Target, a gamma carbonic anhydrase family protein from bacteria: MILEYKGHRPKIGKNVFIAPTAVVIGKVDVGDNASIWYGSVIRGDRDTITIGENVNIQDNCILHTDPGQPVVIGDGATVGHAAVVHGCTVEKNSLIGIQAVVLNGAVIKEGSVVGSGAVVREGQRVGPFHLVAGVPAKLKKELDKSILRQHAGTTETYRQLAAEHRRIHSPVAGRAQRGEKNRGS

Starting binder, a nanobody (VHH): EVQLVESGGGLVQPGGSLRLSCAASRFTEGSTYMYWVRQAPGKGLEWVSEILSASGTTKYPDSVKGRFTISRDNAKNTLYLQMNSLRPEDTAVYYCAAFQLVFRFGGISFDEYRGQGTLVTVSS

The site combines a strand surface (target Leu131, Ala133, Lys140, Lys141), neighboring loops (Leu95, Val113, Ser116, Leu143, Asp144) and a helical stretch (Ile147, Gln150). The nanobody's CDR3 covers most of the hydrophobic residues, while CDR1 and CDR2 gather mainly around target Lys141 and Asp144. Residues are numbered sequentially along each chain, without an antibody numbering scheme.

All structures and binding outcomes here are a computer model's predictions, not measurements. Each variant is built on and compared with the incumbent, the best design so far, and substitutions always refer to the binder.

## Variant 1: F99R

F99R, in CDR3, is predicted to diminish binding. Binder Phe99 rests against target Leu131, Lys140 and Lys141, and the arginine variant cannot be placed reliably. A positive charge probably suits neither the leucine nor the two lysines.

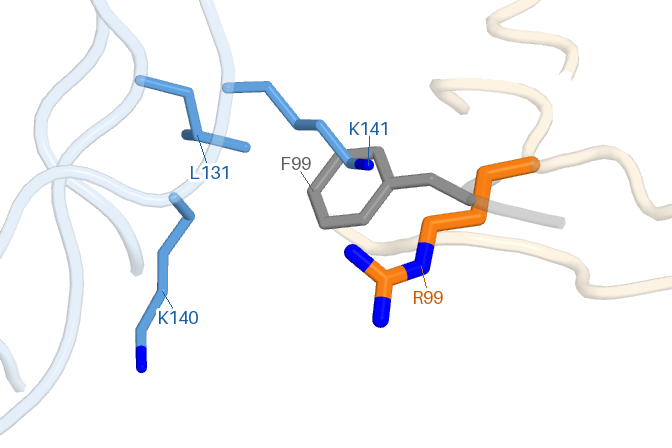
F99R, with the old side chain gray, the new one orange, and target Leu131, Lys140 and Lys141 blue. Dashes in these pictures mark polar contacts in a single prediction; the discussion ignores those that don't recur across predictions.

## Variant 2: F99W

F99W is computed to be unfavorable, and no dependable binding mode emerges. Tryptophan is aromatic and uncharged, so those properties alone seem insufficient. Its larger ring may not fit between target Leu131 and the lysines.

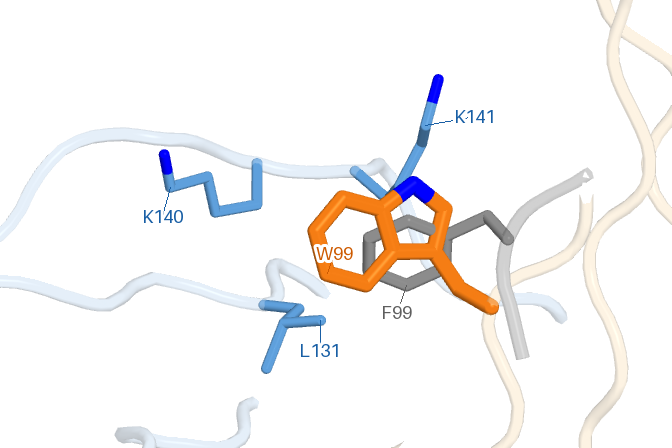
F99W beside target Leu131, Lys140 and Lys141.

## Variant 3: E50W and G106N

E50W in CDR2 with G106N in CDR3 is predicted to be harmful. Tryptophan cannot keep the salt bridge from binder Glu50 to target Lys141, while asparagine adds bulk where glycine grazes target Gln58, Gly80, Ile98 and Tyr158. The resulting complex is uncertain, and this comparison does not separate the two effects.

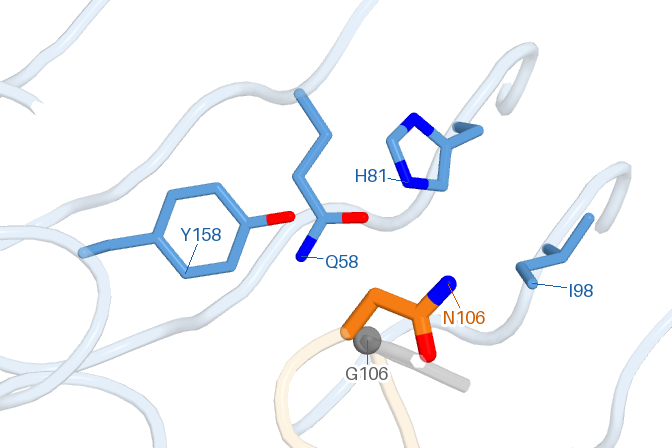
G106N near target Gln58, His81, Ile98 and Tyr158.

## Variant 4: Y33D and G106T

Y33D in CDR1, combined with G106T, is expected to reduce affinity. Binder Tyr33 lies against target Lys141 and Leu143 and hydrogen-bonds to the Asp144 backbone. Aspartate removes the ring and may repel Asp144, although the variant's placement is unresolved and the threonine could also contribute.

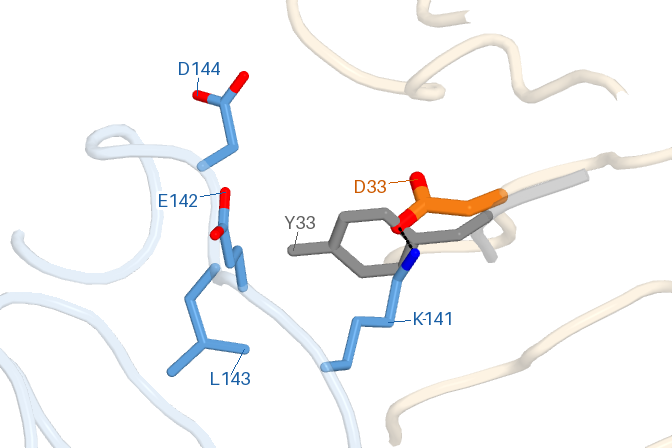
Y33D beside target Lys141, Glu142, Leu143 and Asp144.

## Variant 5: F99R and F105Y

The CDR3 pair F99R and F105Y is predicted to be deleterious. Binder Phe105 only brushes target His81, and the new contacts cannot be assigned. Adding a hydroxyl there evidently does not offset arginine at position 99.

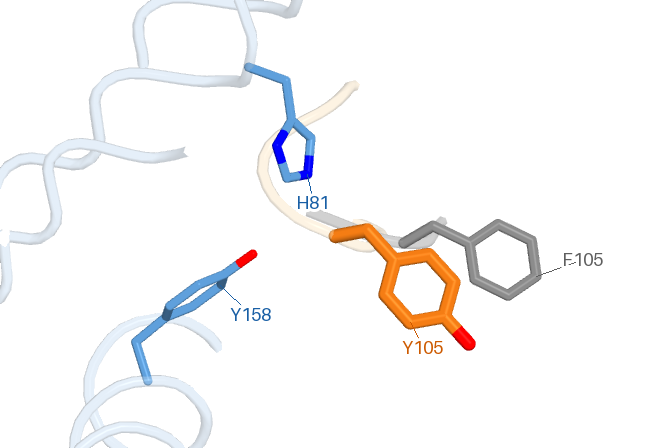
F105Y near target His81 and Tyr158.

## Variant 6: V102I and I108V

V102I and I108V, both in CDR3, are together predicted to boost binding and are carried forward. Binder residue 102 has no persistent target contact in either form. Val108 retains the packing against target Leu95 and Val113 and the hydrogen bond to Ser116, and adds a backbone-to-backbone bond with that serine. Binder Leu101 also gains contact with target Leu131. The shorter valine may let the loop settle closer, but neither substitution is tested alone.

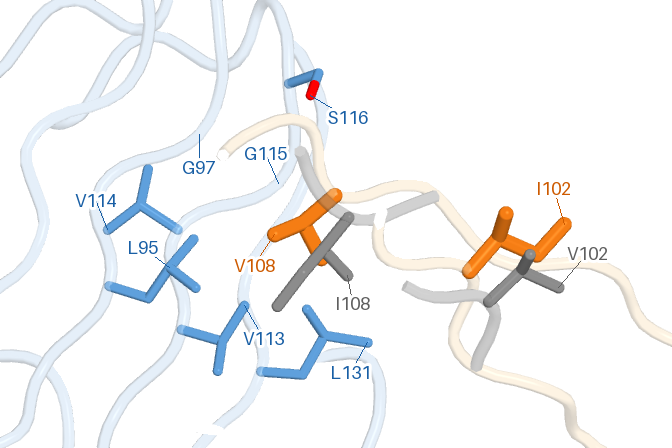
I108V and V102I, with target residues including Leu95, Val113, Ser116 and Leu131.

## Variant 7: L52H

L52H, in CDR2, is expected to enhance affinity and joins the incumbent. Histidine sits against target Asp144 just as leucine does, but binder Tyr33 now packs there too, and binder Thr57 adds a hydrogen bond to it. A polar ring is plausibly a better neighbor for this carboxylate than an aliphatic side chain.

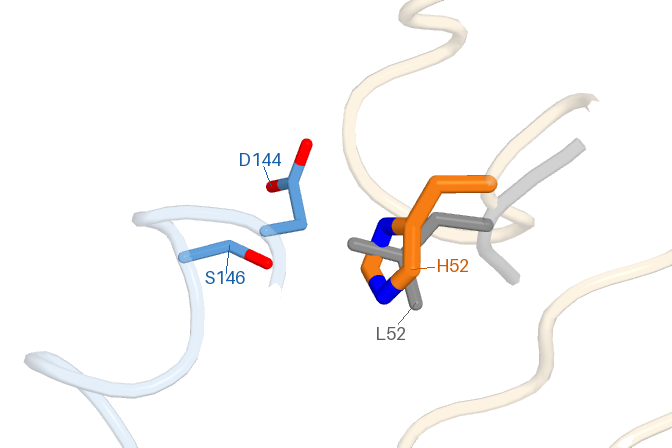
L52H beside target Asp144 and Ser146.

## Variant 8: S55D and F110I

S55D in CDR2 with F110I in CDR3 is predicted to be very harmful. In the incumbent, Ser55 hydrogen-bonds to target Asp144, and Phe110 covers target Leu131, Ala133 and Lys140. The variant has no trustworthy docked arrangement. Repulsion between aspartates and loss of the aromatic surface are both plausible causes.

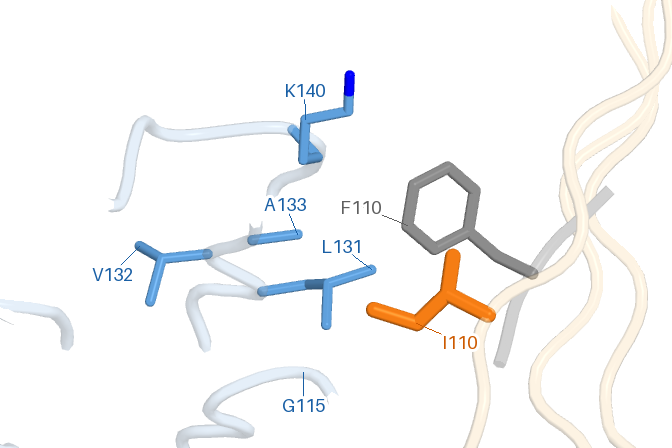
F110I among target Gly115, Leu131, Val132, Ala133 and Lys140.

## Variant 9: F110V

F110V alone is predicted to diminish binding sharply, leaving the binder's position uncertain. Valine is hydrophobic but probably too small to span the patch that phenylalanine covers, from target Leu131 and Ala133 to Lys140.

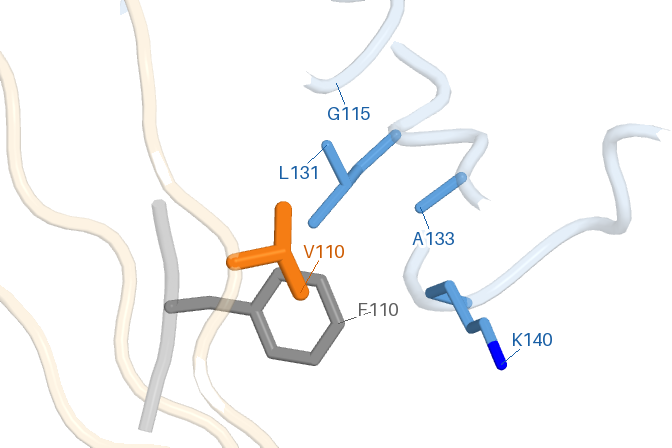
F110V beside target Gly115, Leu131, Ala133 and Lys140.

## Variant 10: G106N

G106N alone is predicted to be neutral, and the incumbent keeps glycine. Asparagine exchanges glancing contacts with target Gln58 and Ile98 for a hydrogen bond to target His81. That bond may only repay the cost of removing water from the amide.

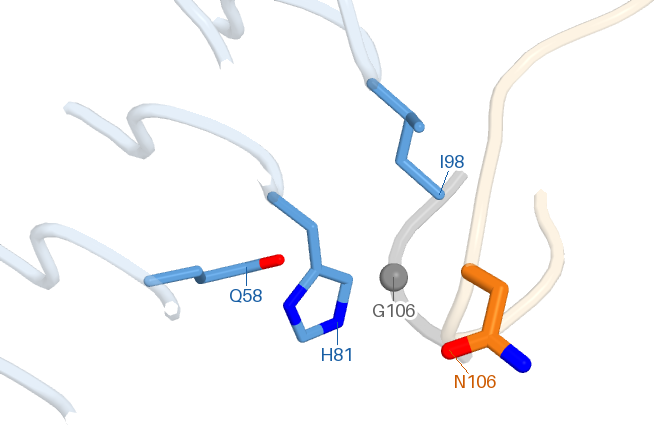
G106N with target Gln58, His81 and Ile98.

## Variant 11: E50T and S55D

E50T with S55D is computed to be strongly unfavorable, with no well-defined complex. Threonine removes the charge that pairs with target Lys141, and aspartate puts a like charge beside target Asp144. Either change in CDR2 could account for the result.

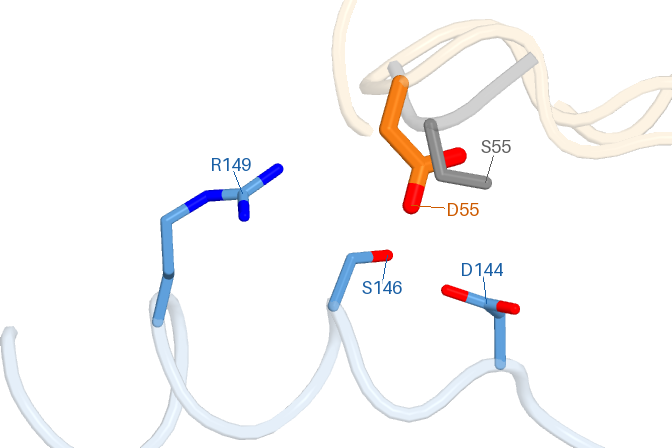
S55D near target Asp144, Ser146 and Arg149.

## Variant 12: S31L and V108I

S31L in CDR1 with the reversion V108I is expected to reduce affinity. Binder Ser31 only skims target Gln150 in the incumbent, whereas leucine packs against both Ile147 and Gln150. Binder Ile108 still meets target Leu95 and Val113 and bonds to Ser116. With no evident loss at either position, the contacts do not explain the outcome.

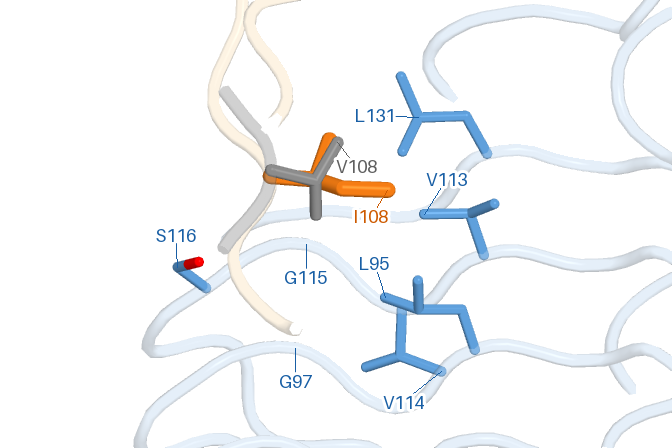
V108I with target residues including Leu95, Val113 and Ser116.

## Variant 13: E50W

E50W alone is predicted to be highly deleterious, and the model finds no convincing way to dock it. The salt bridge to target Lys141 is necessarily lost, and the bulky indole may also crowd the interface. This suggests that E50W was the main liability in variant 3.

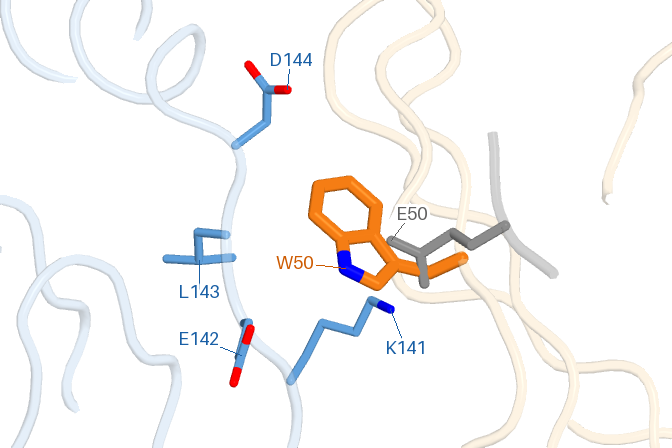
E50W near target Lys141, Glu142, Leu143 and Asp144.

## Variant 14: F103I and R104D

F103I and R104D, in CDR3, are jointly predicted to be beneficial, and both enter the incumbent. Isoleucine keeps phenylalanine's contacts with target Leu95, Ile147 and Gln150, while residue 104 has no stable partner before or after. Binder Phe105 gains packing against target Thr154, perhaps because a smaller residue at 103 lets the loop approach the helix.

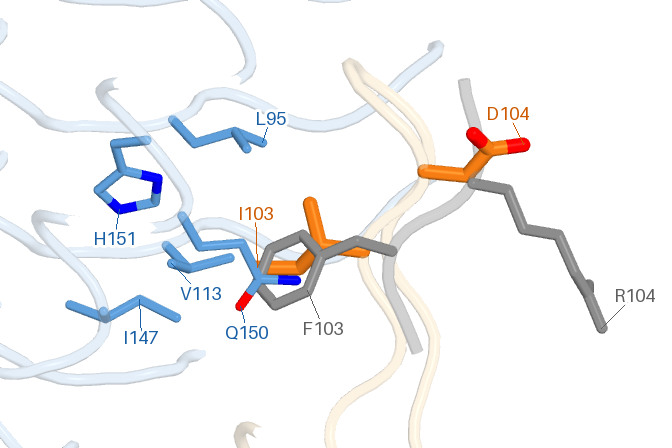
F103I and R104D, with target Leu95, Val113, Ile147, Gln150 and His151.

## Variant 15: S55F and F105T

S55F with F105T is expected to reduce affinity greatly. Binder residue 55 trades its hydrogen bond to target Asp144 for packing against Ser146 and Arg149. Binder residue 105 loses its contacts with target Thr154, Thr157 and Tyr158, making instead a backbone hydrogen bond to Gln58. The new interactions apparently fail to replace the old, though each substitution's share is unknown.

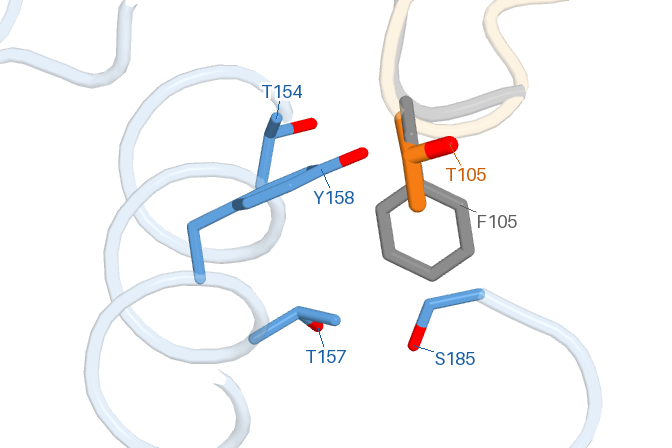
F105T with target residues including Thr154, Thr157 and Tyr158.

## Variant 16: D104R

The reversion D104R is predicted to be harmless but brings no clear gain, so aspartate stays. Neither side chain engages the target consistently. This indifference to charge points to F103I as the source of the improvement in variant 14.

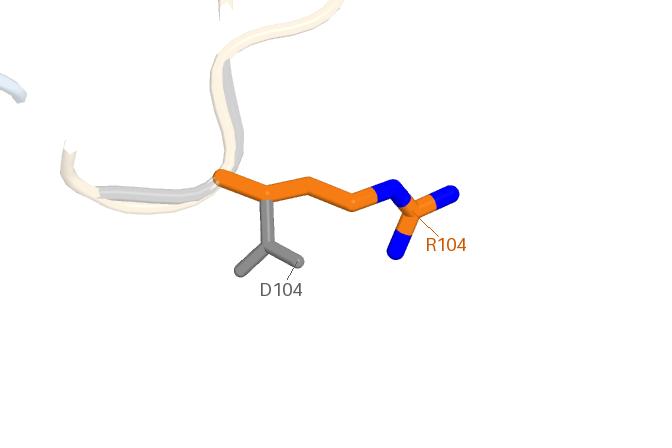
D104R, with no target residue close enough to be drawn.

## Variant 17: Y33N

Y33N is computed to be markedly unfavorable. Asparagine still touches target Lys141, but loses tyrosine's packing against Leu143 and Asp144 and its hydrogen bond to the Asp144 backbone. A short polar side chain seems unable to supply either the ring's surface or the hydroxyl's reach.

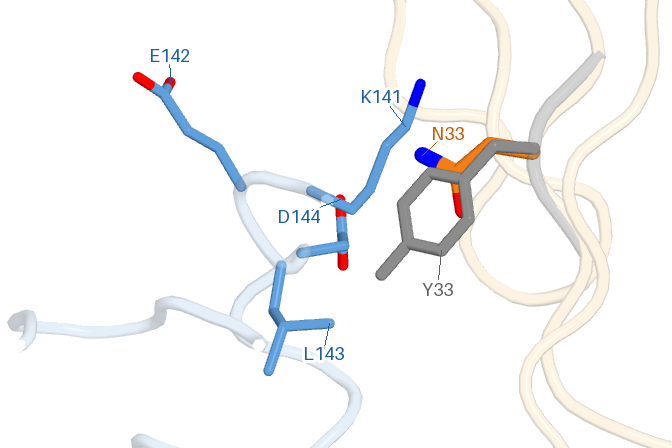
Y33N beside target Lys141, Glu142, Leu143 and Asp144.

## The resulting design

The best design overall is variant 14: EVQLVESGGGLVQPGGSLRLSCAASRFTEGSTYMYWVRQAPGKGLEWVSEIHSASGTTKYPDSVKGRFTISRDNAKNTLYLQMNSLRPEDTAVYYCAAFQLIIDFGGVSFDEYRGQGTLVTVSS

It carries L52H, V102I, F103I, R104D and I108V. It is predicted to bind far better than the starting design, with moderate confidence in the modelled interface.

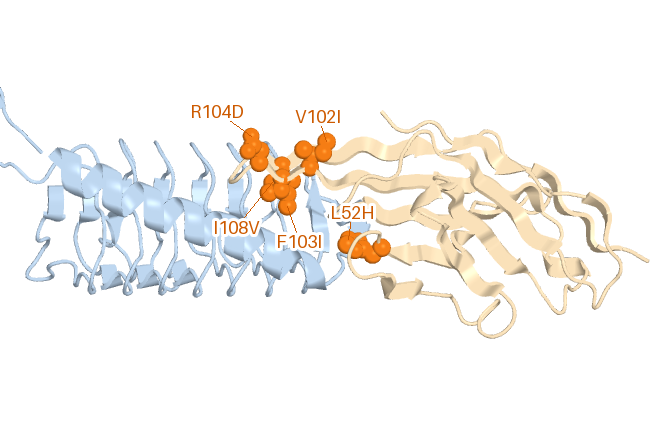
The final complex, with the target pale blue, the binder pale orange, and side chains that differ from the start as orange spheres.

## What the target wants from a binder

Around target Lys141 and Asp144, the predictions favor complementary polar chemistry. Binder Glu50 pairs with the lysine, Tyr33 spans both residues, and His52, Ser55 and Thr57 surround the aspartate.

In CDR3, they favor hydrophobic side chains of suitable size. Phenylalanines at 99 and 110, with Leu101, cover the patch around target Leu131, and Phe105 lies along the target helix. Isoleucine is preferred to phenylalanine at 103. Valine appears to suit 108, where the backbone bonds to target Ser116, although that evidence comes only from paired substitutions. Position 104 accepts arginine or aspartate, and 106 glycine or asparagine.

The predictions argue against arginine or tryptophan at 99, tryptophan at 50, and short side chains at 33 or 110. Less certainly, because they occur only in pairs, substitutions at Ser55 and Phe105 are also best avoided.